# Interface review of a minibinder against ADP-ribose pyrophosphatase YjhB

The target is YjhB, a NUDIX-family enzyme from Bacillota, possibly one domain of it: MDYIKVMRELIGDRPLLLVGTIVIAFKDDMILLQKRADIGVWGYPGGYMEIGETTEESAKREFKEETGLIANDIKLYGAFAGENRHYTYPNGHEVYCTDIVYTCFDFSQSDNAHDDEVTEVKWFPLNNLPKNIASSQKDIIEKFILEYRK

The starting binder has 66 residues: ESAAELLRRFREFFYRLLGPEIGERFFQRWARRLLGPVAALGLSPEERDRELRERMMRFLDRLEER

The site includes three stretches of the target: H86 to H93, R36 to V41, and K131 to S135. Binder helix 1 reaches all three, helix 2 lies against target G40, K131 and N132, and helix 3 spans from target D38 and I39 to Y89 and its neighbors.

All structures and shifts in binding described here come from prediction, not experiment. Each design is made from the incumbent, the best design so far, and compared with it.

## Helices 1 and 3 around target Y87, Y89 and P90

F10→Y/L63→I alters a ring resting on target P90 and a leucine touching target I39 and Y89. Predicted affinity is essentially unchanged, so the start remains the incumbent. Binder Y10 still meets the proline, I63 keeps only the tyrosine, and binder E64 gains a salt bridge to target R8. Both conservative mutations appear tolerated.

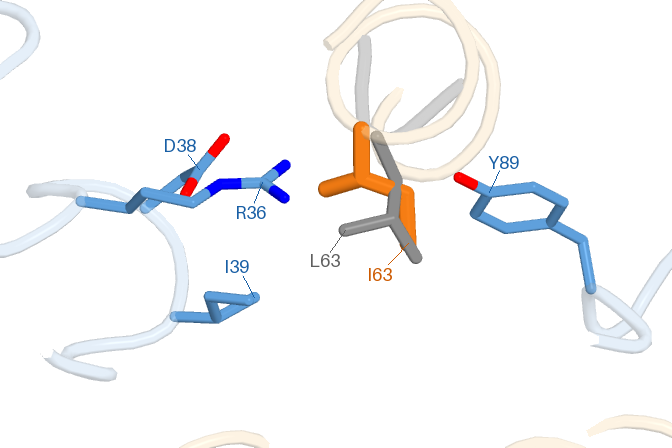
Binder L63→I beside target I39 and Y89, with the old side chain gray, the new one orange and target residues blue. Each close-up shows one of several predicted models, with close polar atoms joined by dashes; only those that persist from model to model count as bonds in the text.

In L17→Y/E64→H, the original leucine sits against target Y87 and A134 and hydrogen-bonds through its backbone to S135, while the glutamate hydrogen-bonds to target N91 and H93. The design ranks far worse. It cannot be placed reliably on the target, so crowding by the tyrosine and loss of the glutamate's bonds are only possibilities.

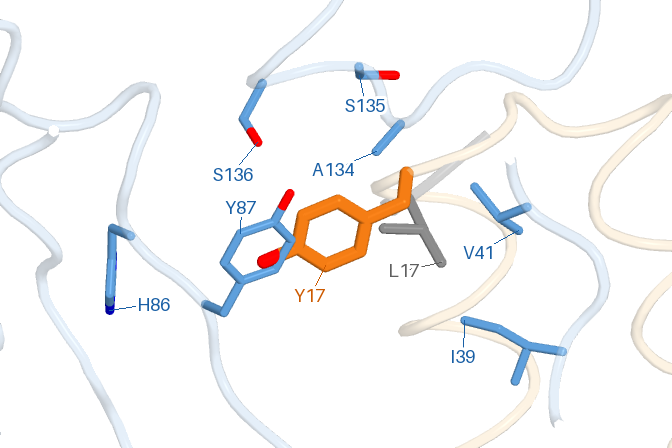
Binder L17→Y, laid onto the incumbent's pose, near target Y87, A134 and S135.

R9→K/L60→I changes an arginine that hydrogen-bonds to the backbone of target P90 and a leucine covering target Y89, P90 and N91. The pair is computed to be neutral and is not kept. Binder K9 touches the proline without the hydrogen bond, and I60 lets go of the tyrosine, suggesting that neither lost contact is essential.

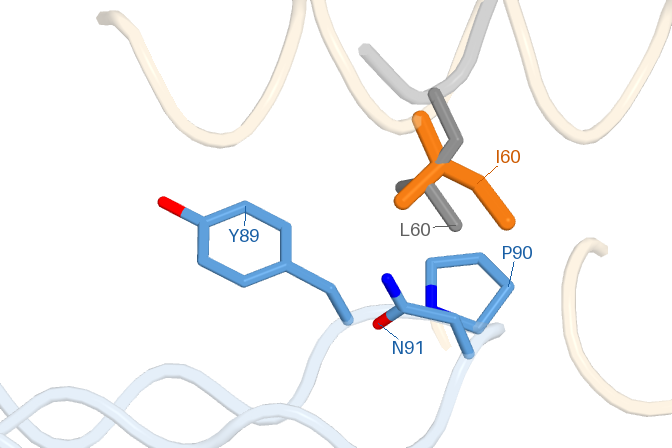
Binder L60→I with target Y89, P90 and N91.

R9→H/L60→Q replaces the same two neighbors of target P90. This is expected to reduce affinity sharply, and no dependable pose emerges. A polar amide may be a poor partner for the proline ring, or histidine may lack the reach of arginine and lysine.

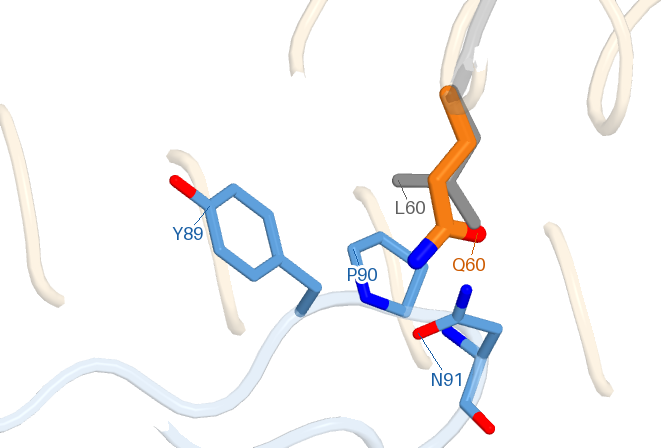
Binder L60→Q, superimposed on the incumbent's pose, with target Y89, P90 and N91.

R9→M/L17→F takes the charge off the residue at target P90 and puts a ring where leucine meets target Y87 and A134. The result is computed to be unfavorable, with the binder's placement uncertain. Both designs with an aromatic at binder position 17 fare poorly, which hints at limited room, though each carries another mutation.

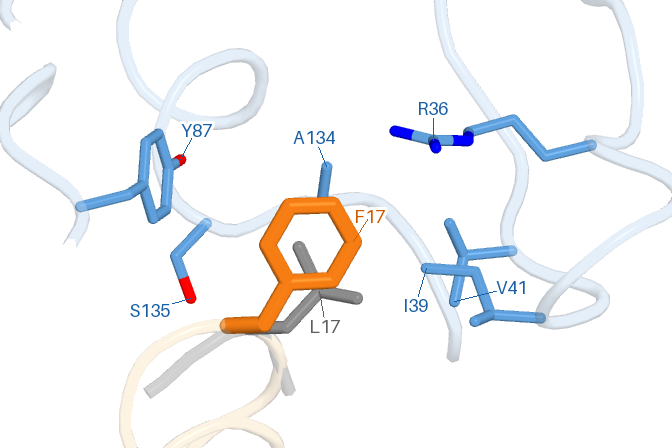
Binder L17→F among target V41, Y87, A134 and S135.

F59→H/R66→W exchanges a phenylalanine lying on target D38 and I39, and the terminal arginine, which sits near the like charge of target R36. It ranks much worse. Any relief of repulsion seems outweighed, but without a trustworthy pose the cost cannot be traced to either mutation.

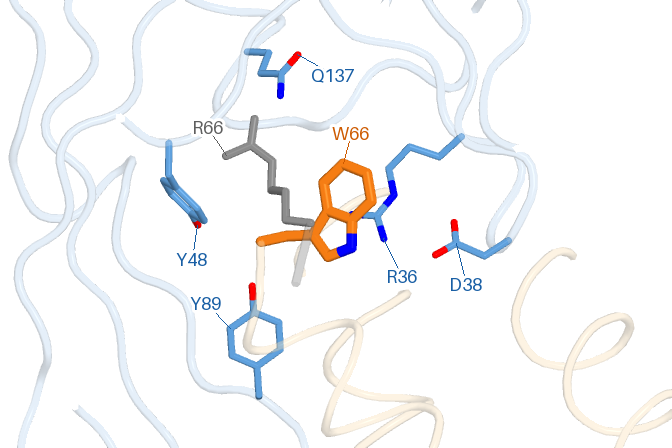
Binder R66→W, laid onto the incumbent's pose, near target R36, D38 and Y48.

R9→K/M57→E combines the lysine substitution at target P90 with a mutation of a methionine that has no consistent target partner. No appreciable change in affinity is expected. Binder K9 again touches the proline and E57 makes no lasting contact, further evidence that the arginine's hydrogen bond is dispensable.

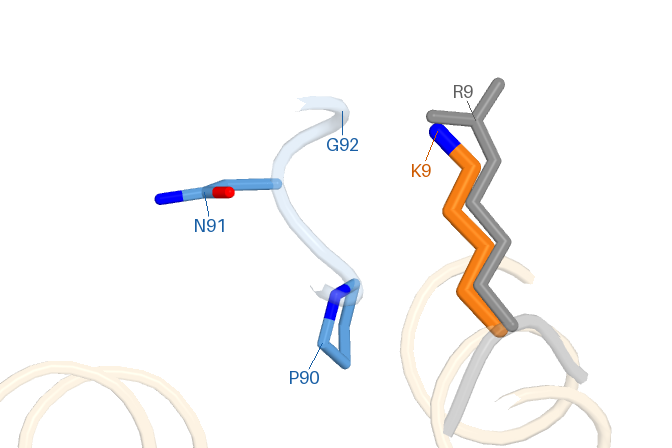
Binder R9→K beside target P90, N91 and G92.

F10→Y/L63→A repeats the tyrosine substitution at target P90 and trims the leucine that meets target I39 and Y89. The design ranks worse, leaving the start as incumbent, and its pose is unresolved. It differs from the neutral F10→Y/L63→I only at binder position 63, so alanine is implicated, probably because it is too short to cover target Y89.

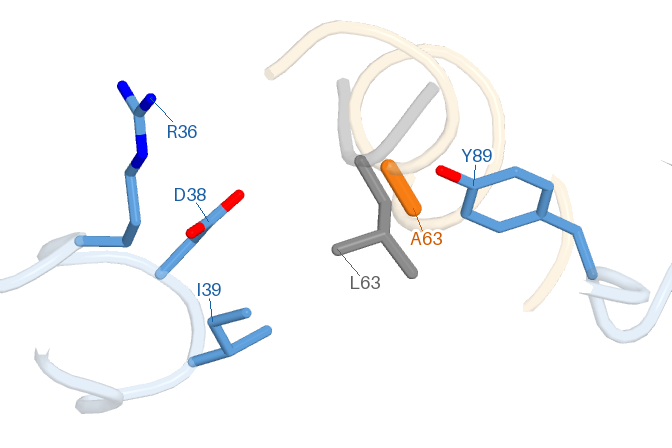
Binder L63→A with target R36, D38, I39 and Y89.

## Helices 1 and 2 at target T88 and K131

R16→Q/I22→E replaces an arginine that lies on target Y87 and hydrogen-bonds to the backbone of target E83 and H86, along with an isoleucine touching target K131. The pair is expected to enhance affinity, and the design becomes the incumbent. Binder Q16 stays on the tyrosine and now touches target T88, hydrogen-bonding to its backbone. Binder E22 remains against the lysine, while F26 trades target N132 for I39. The new hydrogen bond or an acid near the lysine could account for the gain, although no salt bridge appears.

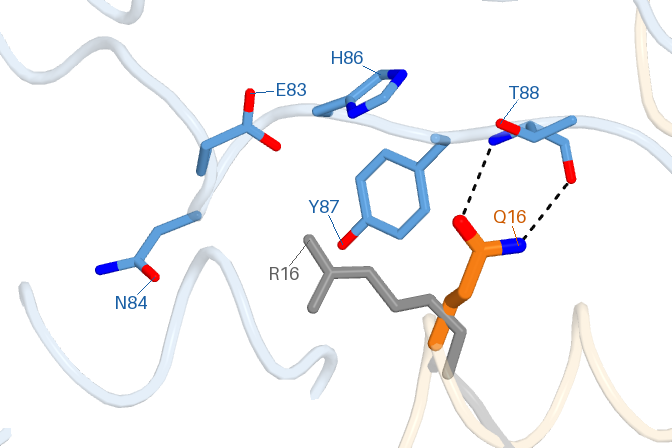
Binder R16→Q alongside target E83, H86, Y87 and T88.

E22→F/F26→I changes that glutamate at target K131 and the ring now on target I39. It is computed to be unfavorable. Binder F22 still meets the lysine, but I26 only grazes target I39, G40 and N132, and binder E65 comes near the like charge of target D2. This edge of the site may offer hydrophobic side chains little, though the contacts do not settle the cause.

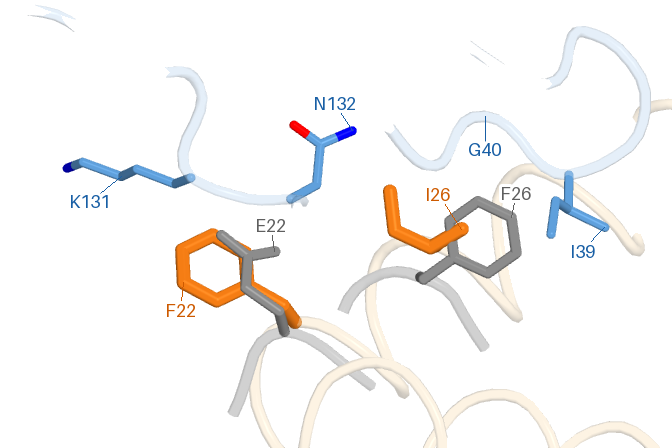
Binder E22→F/F26→I with target I39, G40, K131 and N132.

## Helix 3 at target I39 and Y89

E22→D/L63→E shortens the acid beside target K131 and puts a charge in place of the leucine on target I39 and Y89. The design ranks worse. Binder D22 nearly loses the lysine. Binder E63 forms a salt bridge with target R36 and keeps I39, but leaves Y89 and sits near the negative D38. Repulsion and lost packing plausibly cost more than the bridge returns.

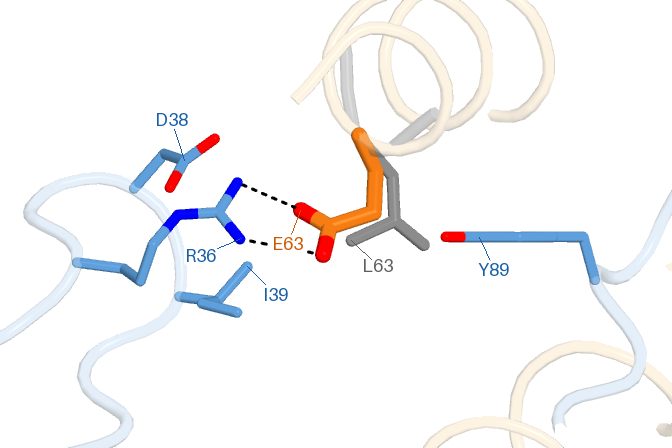
Binder L63→E among target R36, D38, I39 and Y89.

L60→V alone shrinks the side chain spanning target Y89, P90 and N91. It ranks level with the incumbent and is not carried forward. Like isoleucine, valine keeps the proline and asparagine and gives up the tyrosine, so a smaller aliphatic group seems sufficient.

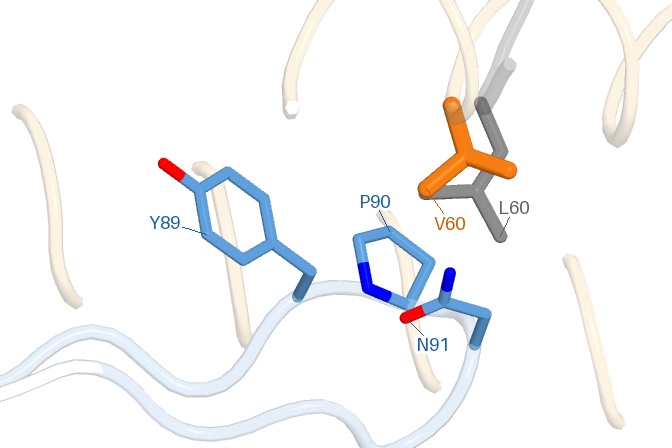
Binder L60→V next to target Y89, P90 and N91.

## The end of helix 1 at target V41 and S135

L17→D/L63→F alters a leucine whose backbone hydrogen-bonds to target S135, and the leucine on target I39 and Y89. The combination is computed to be strongly unfavorable. Both positions keep those contacts, while binder E64 loses its hydrogen bond to target N91. That seems too little to explain the drop, and the cost of stripping water from an aspartate in largely nonpolar surroundings may contribute.

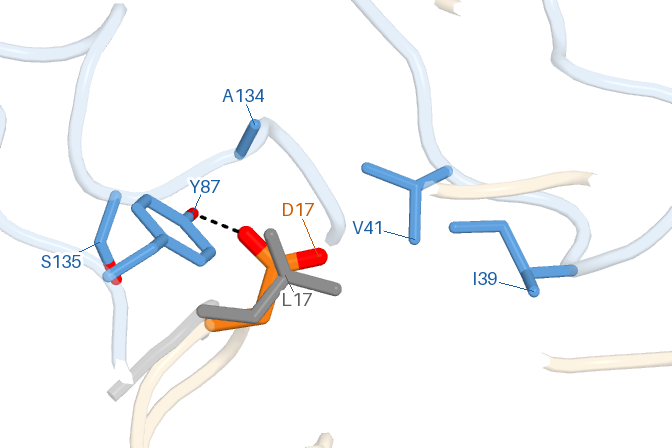
Binder L17→D with target I39, V41, Y87, A134 and S135.

L18→W/R66→N enlarges a leucine touching target V41 and N132 and replaces an arginine that only brushes target R36 and Y48. This is expected to reduce affinity. Binder W18 meets target I39, V41 and A134, binder F26 shifts from target I39 to N132, and N66 stays marginal. The bulky indole may be displacing its neighbors from their existing contacts.

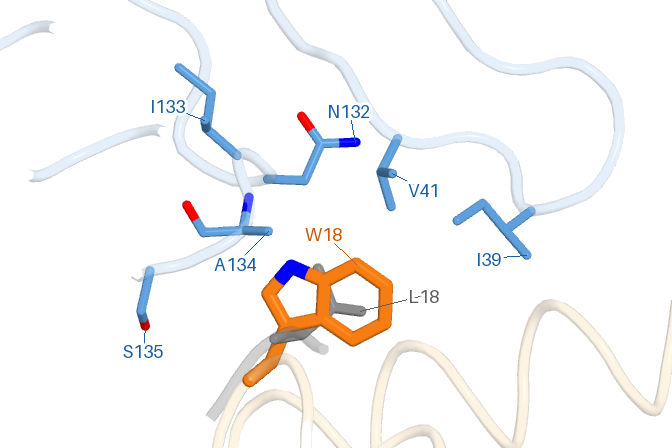
Binder L18→W near target I39, V41, N132 and A134.

L18→A/E22→Q cuts back that leucine on target V41 and N132 and neutralizes the glutamate at target K131. The ranking hardly moves, and the incumbent stays. Binder A18 makes only faint contact, Q22 touches target K131 and N132, and binder F26 adds target D38 and G40, while F59 leaves target I39. Unless the effects cancel, neither the leucine's bulk nor the acid's charge seems essential.

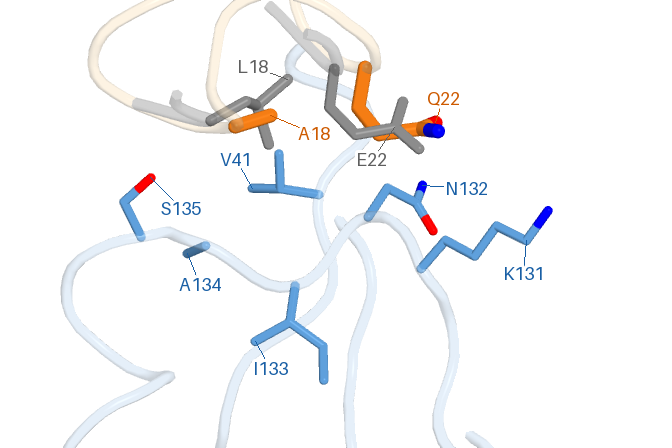
Binder L18→A/E22→Q with target V41, K131, N132 and S135.

## Target P90 and the target's N-terminus

F10→T/E65→L replaces the ring on target P90 and a glutamate with no stable target contact. The design ranks worse. Binder T10 still touches the proline and L65 reaches target I4, but binder L60 loses target Y89 and E64 loses its hydrogen bond to target N91. Since tyrosine is tolerated at position 10, a large ring there may help seat this target loop.

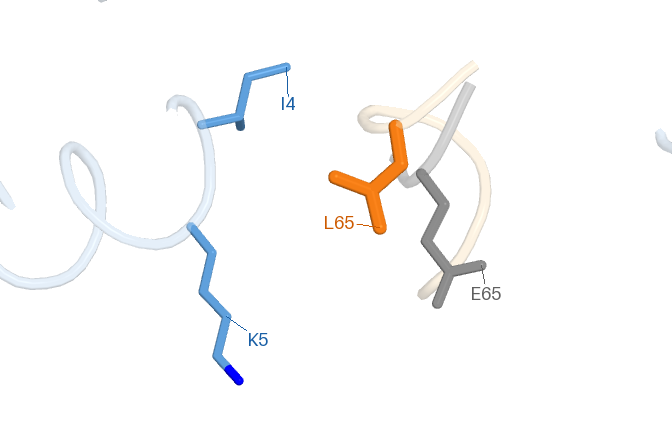
Binder E65→L beside target I4 and K5.

## Helices 2 and 3 around target D38 and I39

F26→Q swaps the ring on target I39 for an amide. It is computed to be favorable and joins R16→Q/I22→E in the incumbent. Binder Q26 settles against target N132, which E22 now also touches, and binder E64 regains packing against target H93. Here a single mutation earns the credit. A flexible polar side chain probably suits the asparagine better than a hydrophobic one, consistent with the poorer design containing I26.

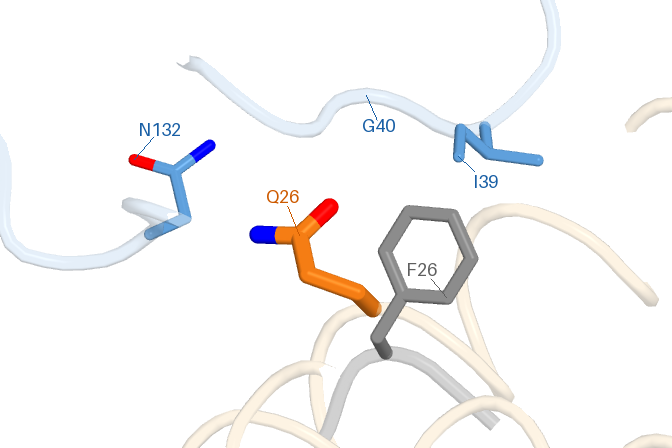
Binder F26→Q with target I39, G40 and N132.

F59→I/L60→I changes the ring on target D38 and I39 and the leucine across target Y89, P90 and N91. The design ranks better and becomes the incumbent. Binder I59 scarcely reaches its old partners and I60 drops the tyrosine, but binder W30 gains a hydrogen bond to the backbone of target D38, and F13 adds target T88. Binder E65 also approaches the like-charged target D2. Removing the ring may let the tryptophan move in. L60→I appears earlier in a neutral pair, but on another background, so neither mutation can be credited alone.

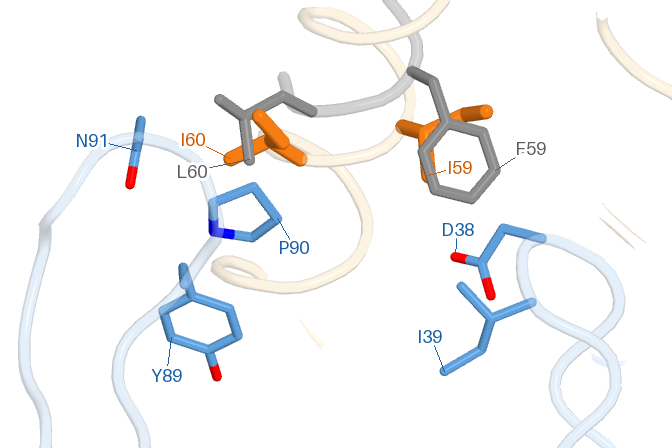
Binder F59→I/L60→I with target D38, I39, Y89, P90 and N91.

## The whole interface

The best design carries R16→Q/I22→E/F26→Q/F59→I/L60→I, ranks far better than the start, and has a confidently predicted interface: ESAAELLRRFREFFYQLLGPEEGERQFQRWARRLLGPVAALGLSPEERDRELRERMMRIIDRLEER

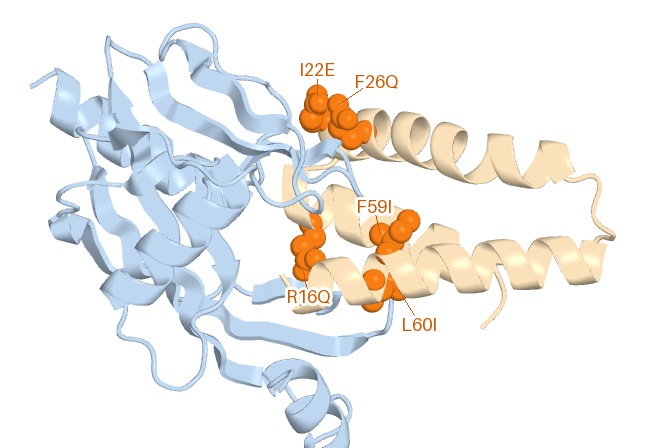
The final complex, with the target pale blue, the binder pale orange and side chains that differ from the start as orange spheres.

The predictions favor a hydrophobic cradle for target Y89 and P90, built from binder L6, F10, F13, I60 and L63. They support an aromatic ring at position 10, leucine, isoleucine or valine at 60, leucine or isoleucine at 63, and arginine or lysine alongside at 9. Binder E64 borders this patch, hydrogen-bonding to target N91 and H93 and forming a salt bridge with target R8.

Elsewhere, the favored binder keeps L17 against target Y87 and S135, and F14 and W30 on target I39, with isoleucine nearby at 59. Polar side chains suit the edges: glutamine at 16 for the backbone of target T88, glutamate or glutamine at 22 beside target K131, and glutamine at 26 against target N132.

The clearest thing to avoid is alanine at binder position 63. On the weaker evidence of paired mutations, the predictions also disfavor an aromatic or acid at 17, tryptophan at 18, threonine at 10, glutamine at 60, an acid at 63 and histidine at 64.